# Minibinder design against a Hyphomicrobiales surface antigen domain

The target is a surface antigen domain-containing protein from Hyphomicrobiales, possibly just one domain of it.

Target sequence: MTGRLTGGLVGDRSKSRAASETVSAAAAALYAAWQVDDLGRQLDDGDRRLAAEADFVALETGGAGIARDWHNPATGRHGQVTPGPAYAVNQYTCRDFVDAVVVDSRRETRRSTACRQPDGSWRPIS

The site lies on strands that present hydrophobic Y87, V89, Y92, C94, C115 and I125, bordered by polar D96, T113, Q117 and R123. All structures and outcomes here are computed, not measured.

Starting binder, 83 residues: DSDEFLLRFLLKELRSYFDEARVSFRRFPASEDEESFRKFSESFIERVREEFKPFFKEHGADDPFKDQIDIRIEIFLHKLRNQ

Modelled complex:
């Protein structure tokens, strides 16, 4: 039996969640990479969205070697992303980056490269 | 479609080739010499061109994947240069 909540919800956190999903358009390719990654499949969708948004912010504005943390209060999971130096490849700007996630008390890492697209998004290359 | 499938296959093969090359490069620490690294890079580009030439030749005159492959070769060489 489907459980539906019917009630006046005013000023709840749904604006926050909807805005996060909307803002992730710039991180859409990063989110898609999390969905098919072996480490990412151990996470919930909320975790993957937070991780992808952290990846985008780190790639777009983060200093090389400076970790940016994310934390999902709904699941208690957390991780960090550390971008490398930016370098030019033809007309693109690219960066390596390392994601770390704590899963079942184990720290797991993923190493990736992404390049900034003309539309301002970042696309994972490898 | 078949072009997307082929691109994914080629990119997987290219990544595997780069992983093998990283192991081989570590076996030649003389690469600290800039001339030696330059010669390695030129030889590496030629080997990549030969290794993947049958795929490109089989697909005709223009290769819609050229930018995708070129960016990955350039990224690999960049990483080797900055080790």
């Amino acid at each position: 039996m489907t459980g539906r909540l019917t009630g006046g919800l005013v000023g709840d956190r749904s604006k926050s969640r909807a805005a996060s999903e909307t803002v992730s358009a710039a991180a859409a390719a990063l989110y898609a990479a999390w969905q098919v990654d072996d480490l990412g499949r151990q996470l919930d969708d909320g975790d993957r969205r937070l991780a992808a948004e952290a990846d985008f912010v780190a790639l777009e504005t983060g200093g090389a070697g400076i970790a940016r943390d994310w934390h999902n209060p709904a699941t208690g999971r957390h991780g960090q992303v550390t971008p490398g130096p930016a370098y030019a490849v033809n007309q693109y700007t690219c960066r390596d980056f390392v994601d770390a996630v704590v899963v079942d008390s184990r720290r797991e890492t993923r190493r990736s490269t992404a390049c900034r697209q003309p539309d301002g998004s970042w696309r994972p290359i490898s | 479609d078949s072009d997307e499938f082929l691109l994914r296959f080629l990119l997987k093969e290219l990544r595997s080739y780069f992983d093998e090359a990283r192991v081989s490069f570590r076996r030649f620490p003389a690469s600290e010499d800039e001339e030696s690294f330059r010669k390695f890079s030129e030889s590496f580009i030629e080997r990549v061109r030969e290794e993947f030439k049958p795929f490109f030749k089989e697909h005709g005159a223009d290769d819609p994947f050229k930018d995708q492959i070129d960016i990955r070769i350039e990224i690999f060489l960049h990483k080797l240069r900055n080790q």

The binder initially docks through its helix 3. Each mutant is made from, and compared with, the working design, the best so far. Replaced residues are always the binder's, and their partners the target's.

## R8→T

R8, in helix 1, has no stable target contact. Predicted binding is essentially unchanged, and the starting design stays. T8 makes no contact either, though the salt bridge from binder K79 to D96 disappears.

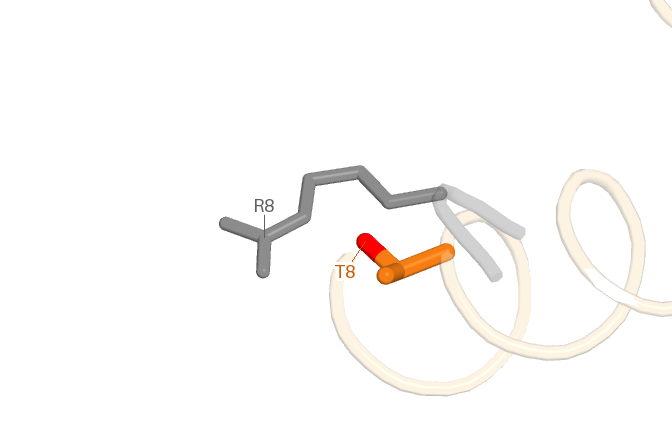
R8→T, with no target residue near enough to draw; close-ups show old side chains in gray, new ones in orange and target residues in blue. Dashes in these pictures mark polar contacts in a single prediction; some don't hold up in repeat predictions, and the text doesn't count them.

## I71→V and I75→K

In helix 3, I71 rests on Y92 and C115, and I75 on V89, C94, T113, C115 and I125. The mutant is predicted to bind worse and is dropped. It has no reliable docking position, plausibly because lysine brings charge onto a hydrophobic patch.

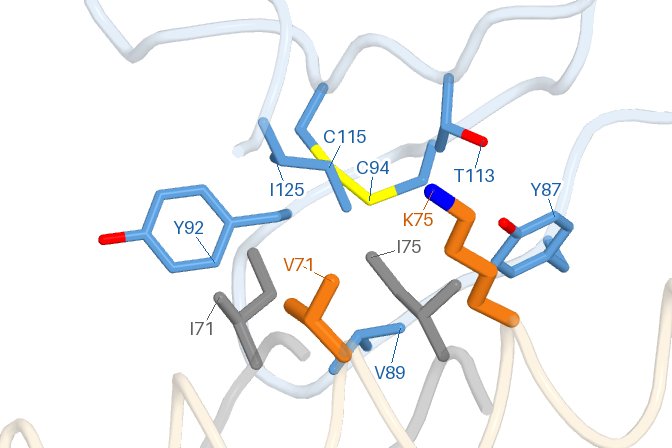
I71→V and I75→K near target V89, Y92, C94, C115 and I125.

## R72→N, E74→K and I75→R

R72 lies against I125 and hydrogen-bonds to its backbone, E74 leans on V89, and I75 covers the hydrophobic patch. Predicted binding is weaker, so none is kept. The placement is again uncertain; charge at 75 is one suspect among three changes.

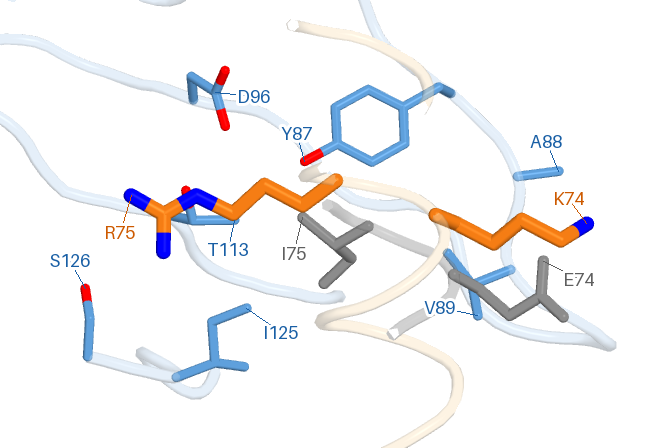
E74→K and I75→R near target Y87, V89, T113 and I125.

## R72→K and E74→M

R72 and E74 flank the patch, at I125 and V89. This pair is a predicted loss and is discarded. No dependable complex emerges even with I75 intact, suggesting that at least one flanking residue helps seat the helix.

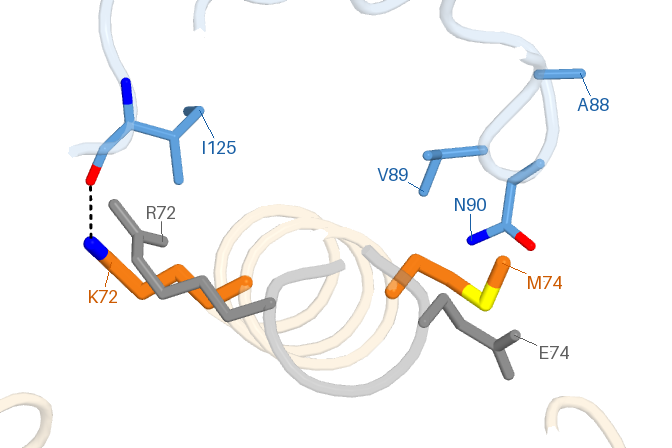
R72→K and E74→M near target V89, N90 and I125.

## D63→K and I75→V

D63, in helix 3, has no lasting target contact, while I75 spans the patch. The mutant is predicted to bind better and becomes the working design. K63 stays off the target, and V75 touches only V89 and I125. A smaller hydrophobic residue may seat more easily, but the charge reversal could also contribute.

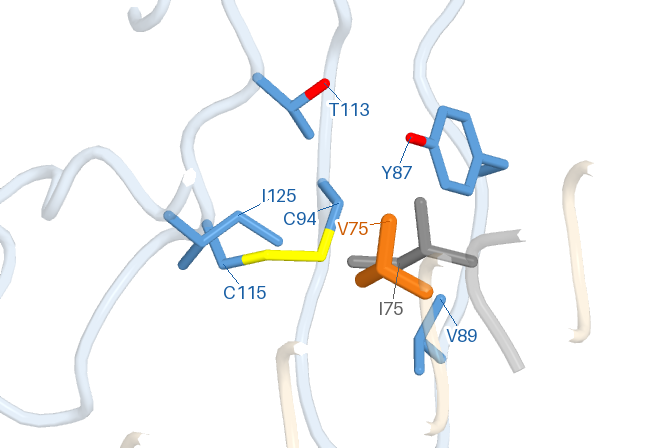
I75→V near target V89, C94, T113, C115 and I125.

## F5→V and D62→G

Neither F5 in helix 1 nor D62 in a loop holds onto the target. Predicted binding is stronger, and both replacements carry forward. The new residues make no steady contacts, and binder R72 now approaches the like-charged R123, so the contacts do not explain the gain.

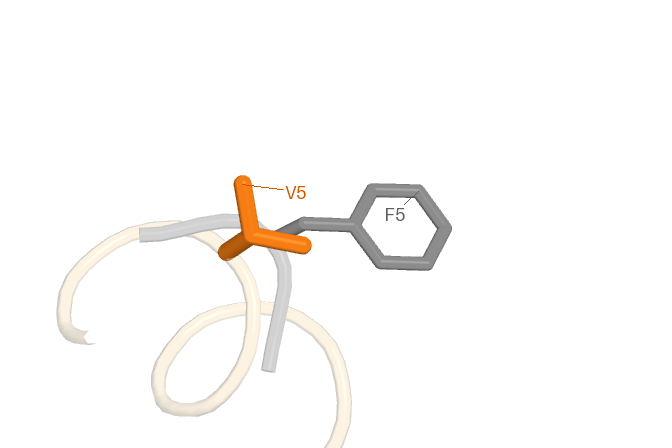
F5→V, with the old binder laid onto the new pose and no target residue near enough to draw.

## R8→T, Q68→F and R72→L

R8 is off the interface. Q68, in helix 3, hydrogen-bonds to Q117 and rests on R123; R72, near R123, touches I125 and bonds to the P124 backbone. The result is a large predicted loss, and the working design stands. The binder shifts, bringing its L11 onto I125. F68 retains R123 and L72 retains I125, but both hydrogen bonds vanish, perhaps without enough compensation.

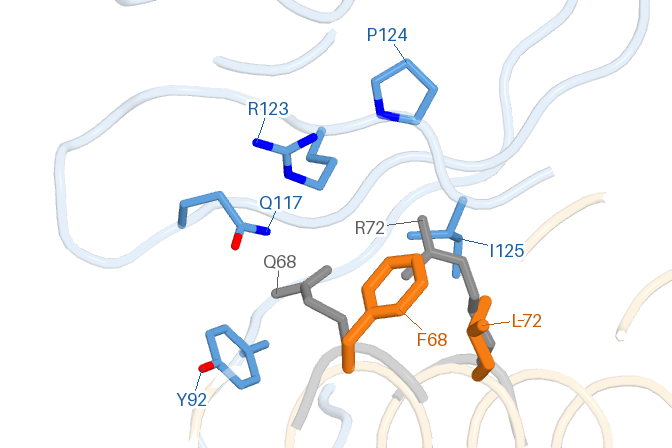
Q68→F and R72→L near target Q117, R123, P124 and I125.

## F37→L and Q68→N

F37, in helix 2, makes no stable target contact; Q68 meets Q117 and R123. The mutant is a poorer predicted binder and is set aside. N68 only grazes R123 and seems too short to reach Q117, though L37 might also disturb the binder's fold.

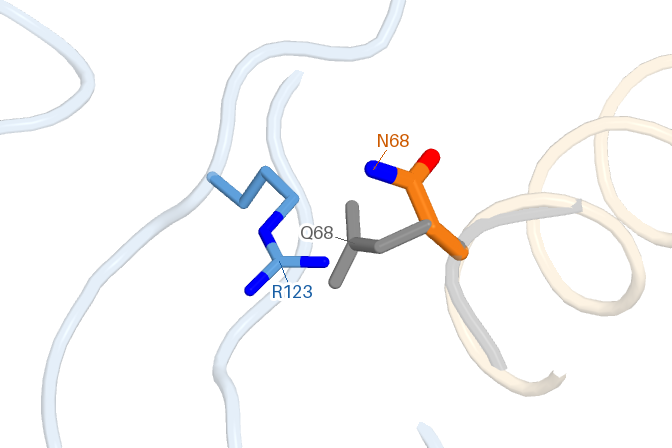
Q68→N near target R123, with the old binder laid onto the new pose.

## L7→Y and I71→F

L7, in helix 1, brushes R123, while I71 sits on Y92, C94 and C115. Predicted binding is much weaker, and both are rejected. The binder cannot be placed with confidence; either aromatic ring may crowd the interface.

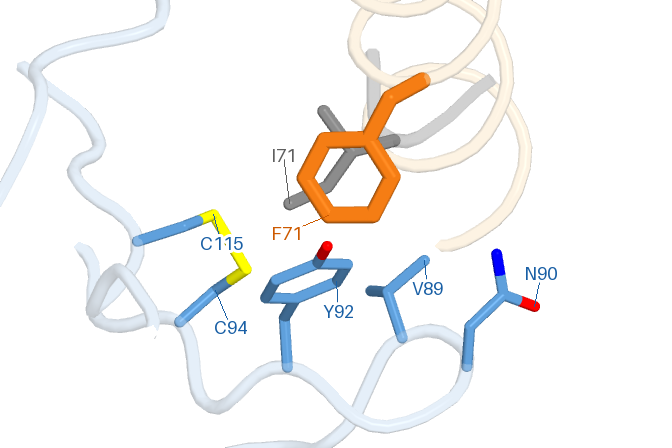
I71→F near target V89, Y92, C94 and C115.

## Q68→F, I71→L and R72→S

Q68 meets Q117 and R123, I71 covers Y92, C94 and C115, and R72 contacts P124 and I125 near R123. The mutant is predicted to bind more tightly and takes over as the working design.

F68 lies on R123 and I125, L71 on Y92, C115 and I125, and S72 skims I125. The binder shifts: E74 loses its packing against V89, while helix 1 brings E4 onto A32, R8 onto V36 and L11 onto I125. The broader interface and relief of charge repulsion may help. Since F68 also appeared in a large predicted loss, its value seems to depend on its neighbors.

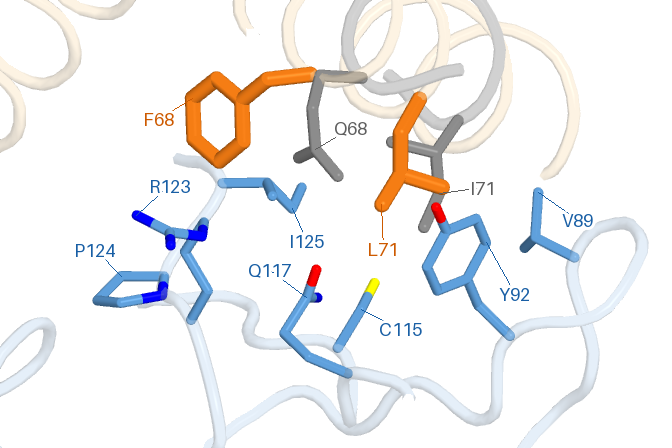
Q68→F and I71→L near target Y92, C115, R123 and I125.

## F68→M and V75→Y

F68 covers R123 and I125, and V75 contacts V89 and I125. Predicted binding is weaker, so neither stays. M68 loses I125. Y75 keeps I125 and hydrogen-bonds to T113, but the K79 salt bridge to D96 breaks and helix 1 contacts rearrange. Tyrosine may be too bulky here.

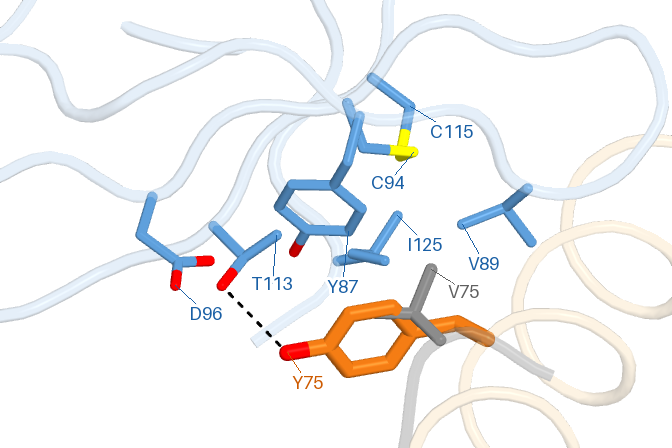
V75→Y near target V89, D96, T113 and I125.

## E4→M and S72→Y

E4 rests on A29 and A32 and forms a salt bridge with R123; S72 just reaches I125. The pair is predicted to bind worse and is dropped. Y72 gains packing against I125 and S126, but M4 merely brushes Q35. Losing the salt bridge may outweigh the added contact.

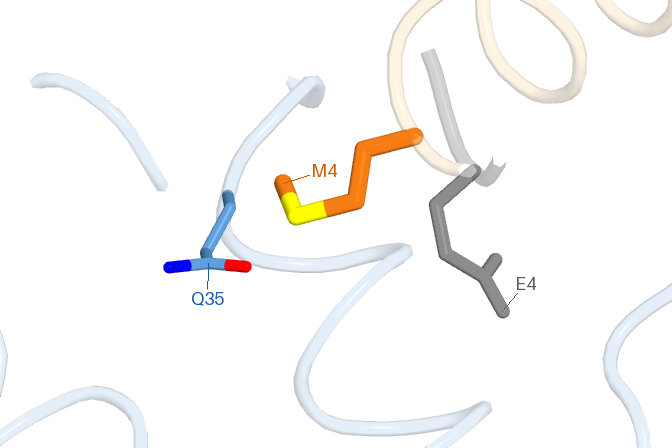
E4→M near target Q35, with the old binder laid onto the new pose.

## L7→V and L71→F

L7 grazes R123, and L71 sits against Y92, C115 and I125. This mutant is a poorer predicted binder and is not kept. V7 still grazes R123, while F71 meets V89, Y92, C94 and C115 but loses I125. The rigid ring probably fits less well than leucine.

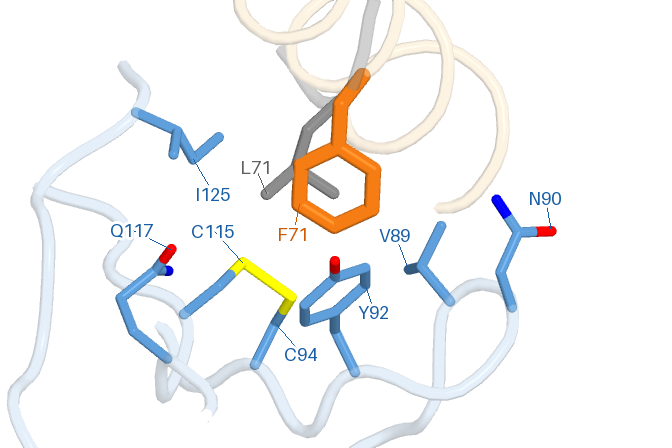
L71→F near target V89, Y92, C94, C115 and I125.

## L7→I

L7 has only slight contact with R123. Predicted binding is about the same, and L7 stays. Isoleucine makes the same light touch, as expected of a conservative replacement at the rim.

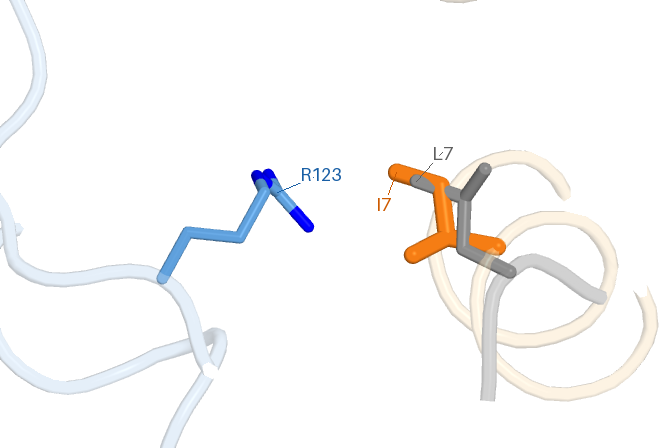
L7→I near target R123.

## V5→M and L71→K

V5 skims V36, while L71 lies on Y92, C115 and I125. The mutant is predicted to bind more weakly and is discarded. M5 settles against V36 and binder E74 hydrogen-bonds to N90, but K71 retains only Y92. Its charge likely suits this hydrophobic spot poorly.

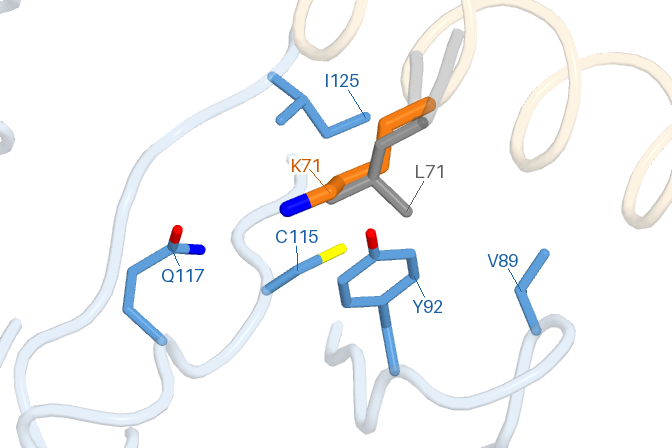
L71→K near target Y92, C115 and I125.

## E4→D, R8→K and L11→M

E4 contacts A29, A32 and R123. R8 lies along A33, V36 and P124, bonding to the P124 backbone, and L11 touches I125. Predicted binding hardly changes, and the working design remains. D4 only brushes A32, K8 keeps V36, and M11 moves to P124. Helix 1 appears tolerant, and even its salt bridge is dispensable in this combination.

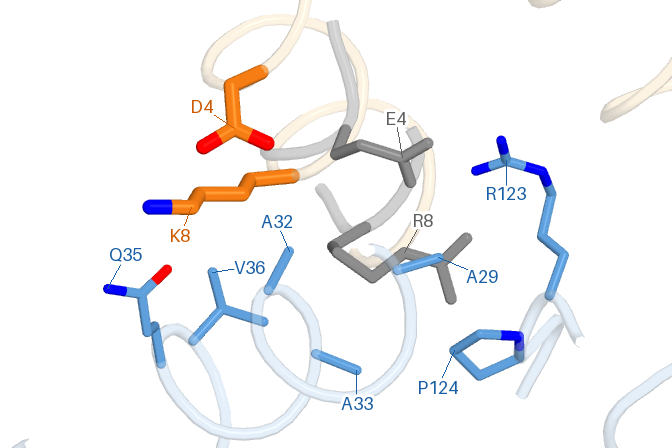
E4→D and R8→K near target A32, V36, R123 and P124.

## L71→A

L71 bridges Y92, C115 and I125. Predicted binding is far weaker, so leucine stays. A71 reaches only Y92, and binder E4 leaves A32; new E74 contacts with V89 and N90 do not compensate. This lone replacement suggests that hydrophobic bulk at 71 anchors the interface.

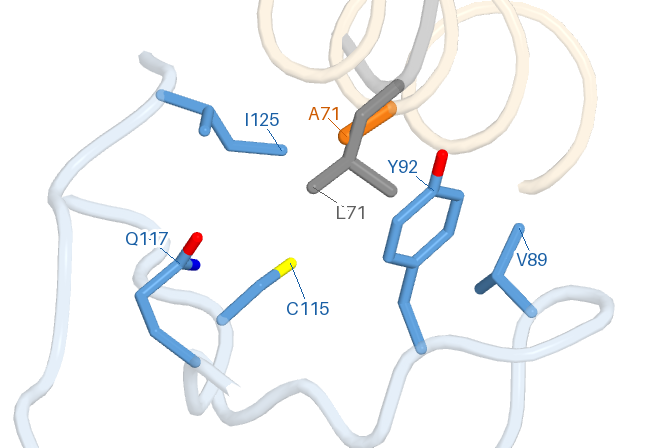
L71→A near target Y92, C115 and I125.

## R8→T with helix 1 docked

R8 now contacts A33, V36 and P124, including the P124 backbone. The replacement is a predicted gain and joins the working design. T8 rests on A32 and V36, and binder L11 gains A33 and P124, although E4 leaves A32 and binder K12 nears the like-charged R41. A shorter side chain may let the helix settle closer, an effect unavailable when position 8 was off the target.

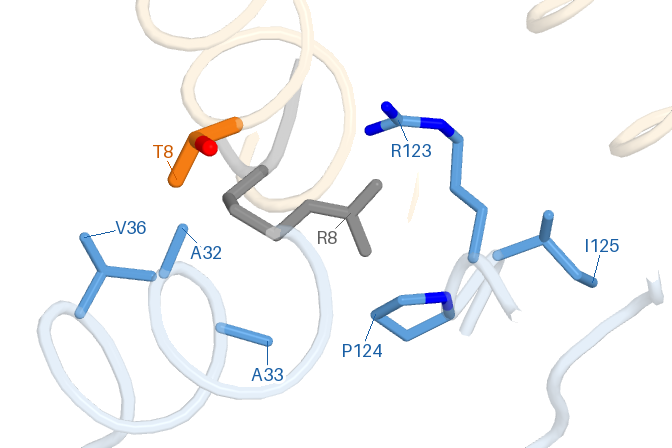
R8→T near target A32, A33, V36 and P124.

## R15→T and E74→D

R15, in helix 1, touches S126 and bonds to its backbone, but sits near the like-charged R110. E74 grazes V89 and N90. The mutant is predicted to bind better, and both replacements are kept. T15 brushes I125 and S126, and D74 hydrogen-bonds to N90, while binder T8 loses A32 and L71 loses a contact with V89. Reduced repulsion, the new bond or both may be responsible.

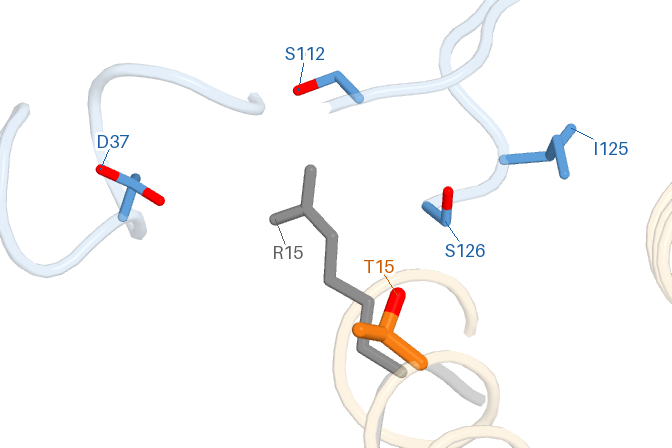
R15→T near target I125 and S126.

## The resulting design

The best design overall carries F5→V, R8→T, R15→T, D62→G, D63→K, Q68→F, I71→L, R72→S, E74→D and I75→V. It is predicted to bind far better than the start, with a confidently modelled interface.

Final sequence: DSDEVLLTFLLKELTSYFDEARVSFRRFPASEDEESFRKFSESFIERVREEFKPFFKEHGAGKPFKDFIDLSIDVFLHKLRNQ

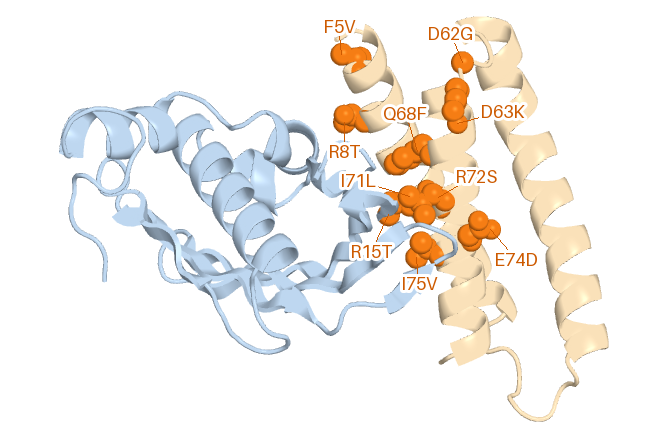
The final complex, with the target pale blue, the binder pale orange and side chains that differ from the start as orange spheres.

## What the target wants from a binder

The predictions favor a hydrophobic core on binder helix 3: leucine at 71 against target Y92, C115 and I125, compact valine at 75 against V89 and I125, and phenylalanine at 68 over R123 and I125, accompanied by small S72. At the rim, binder D74 bonds to N90, H78 lies on Y87 and V89, and K79 pairs with D96 and T113.

On helix 1, they favor short threonine at 8 against target V36, leaving room for binder L11 to cover A33, P124, I125 and S126. Binder E4 and L7 meet R123, and K12 meets V36, though positions 4 and 7 tolerate conservative changes.

The clearest thing to avoid is shrinking 71 to alanine. Evidence from combined replacements also weighs against positive charge or aromatic rings at 71 and 75, and against arginines at 15 and 72 that face the target's own.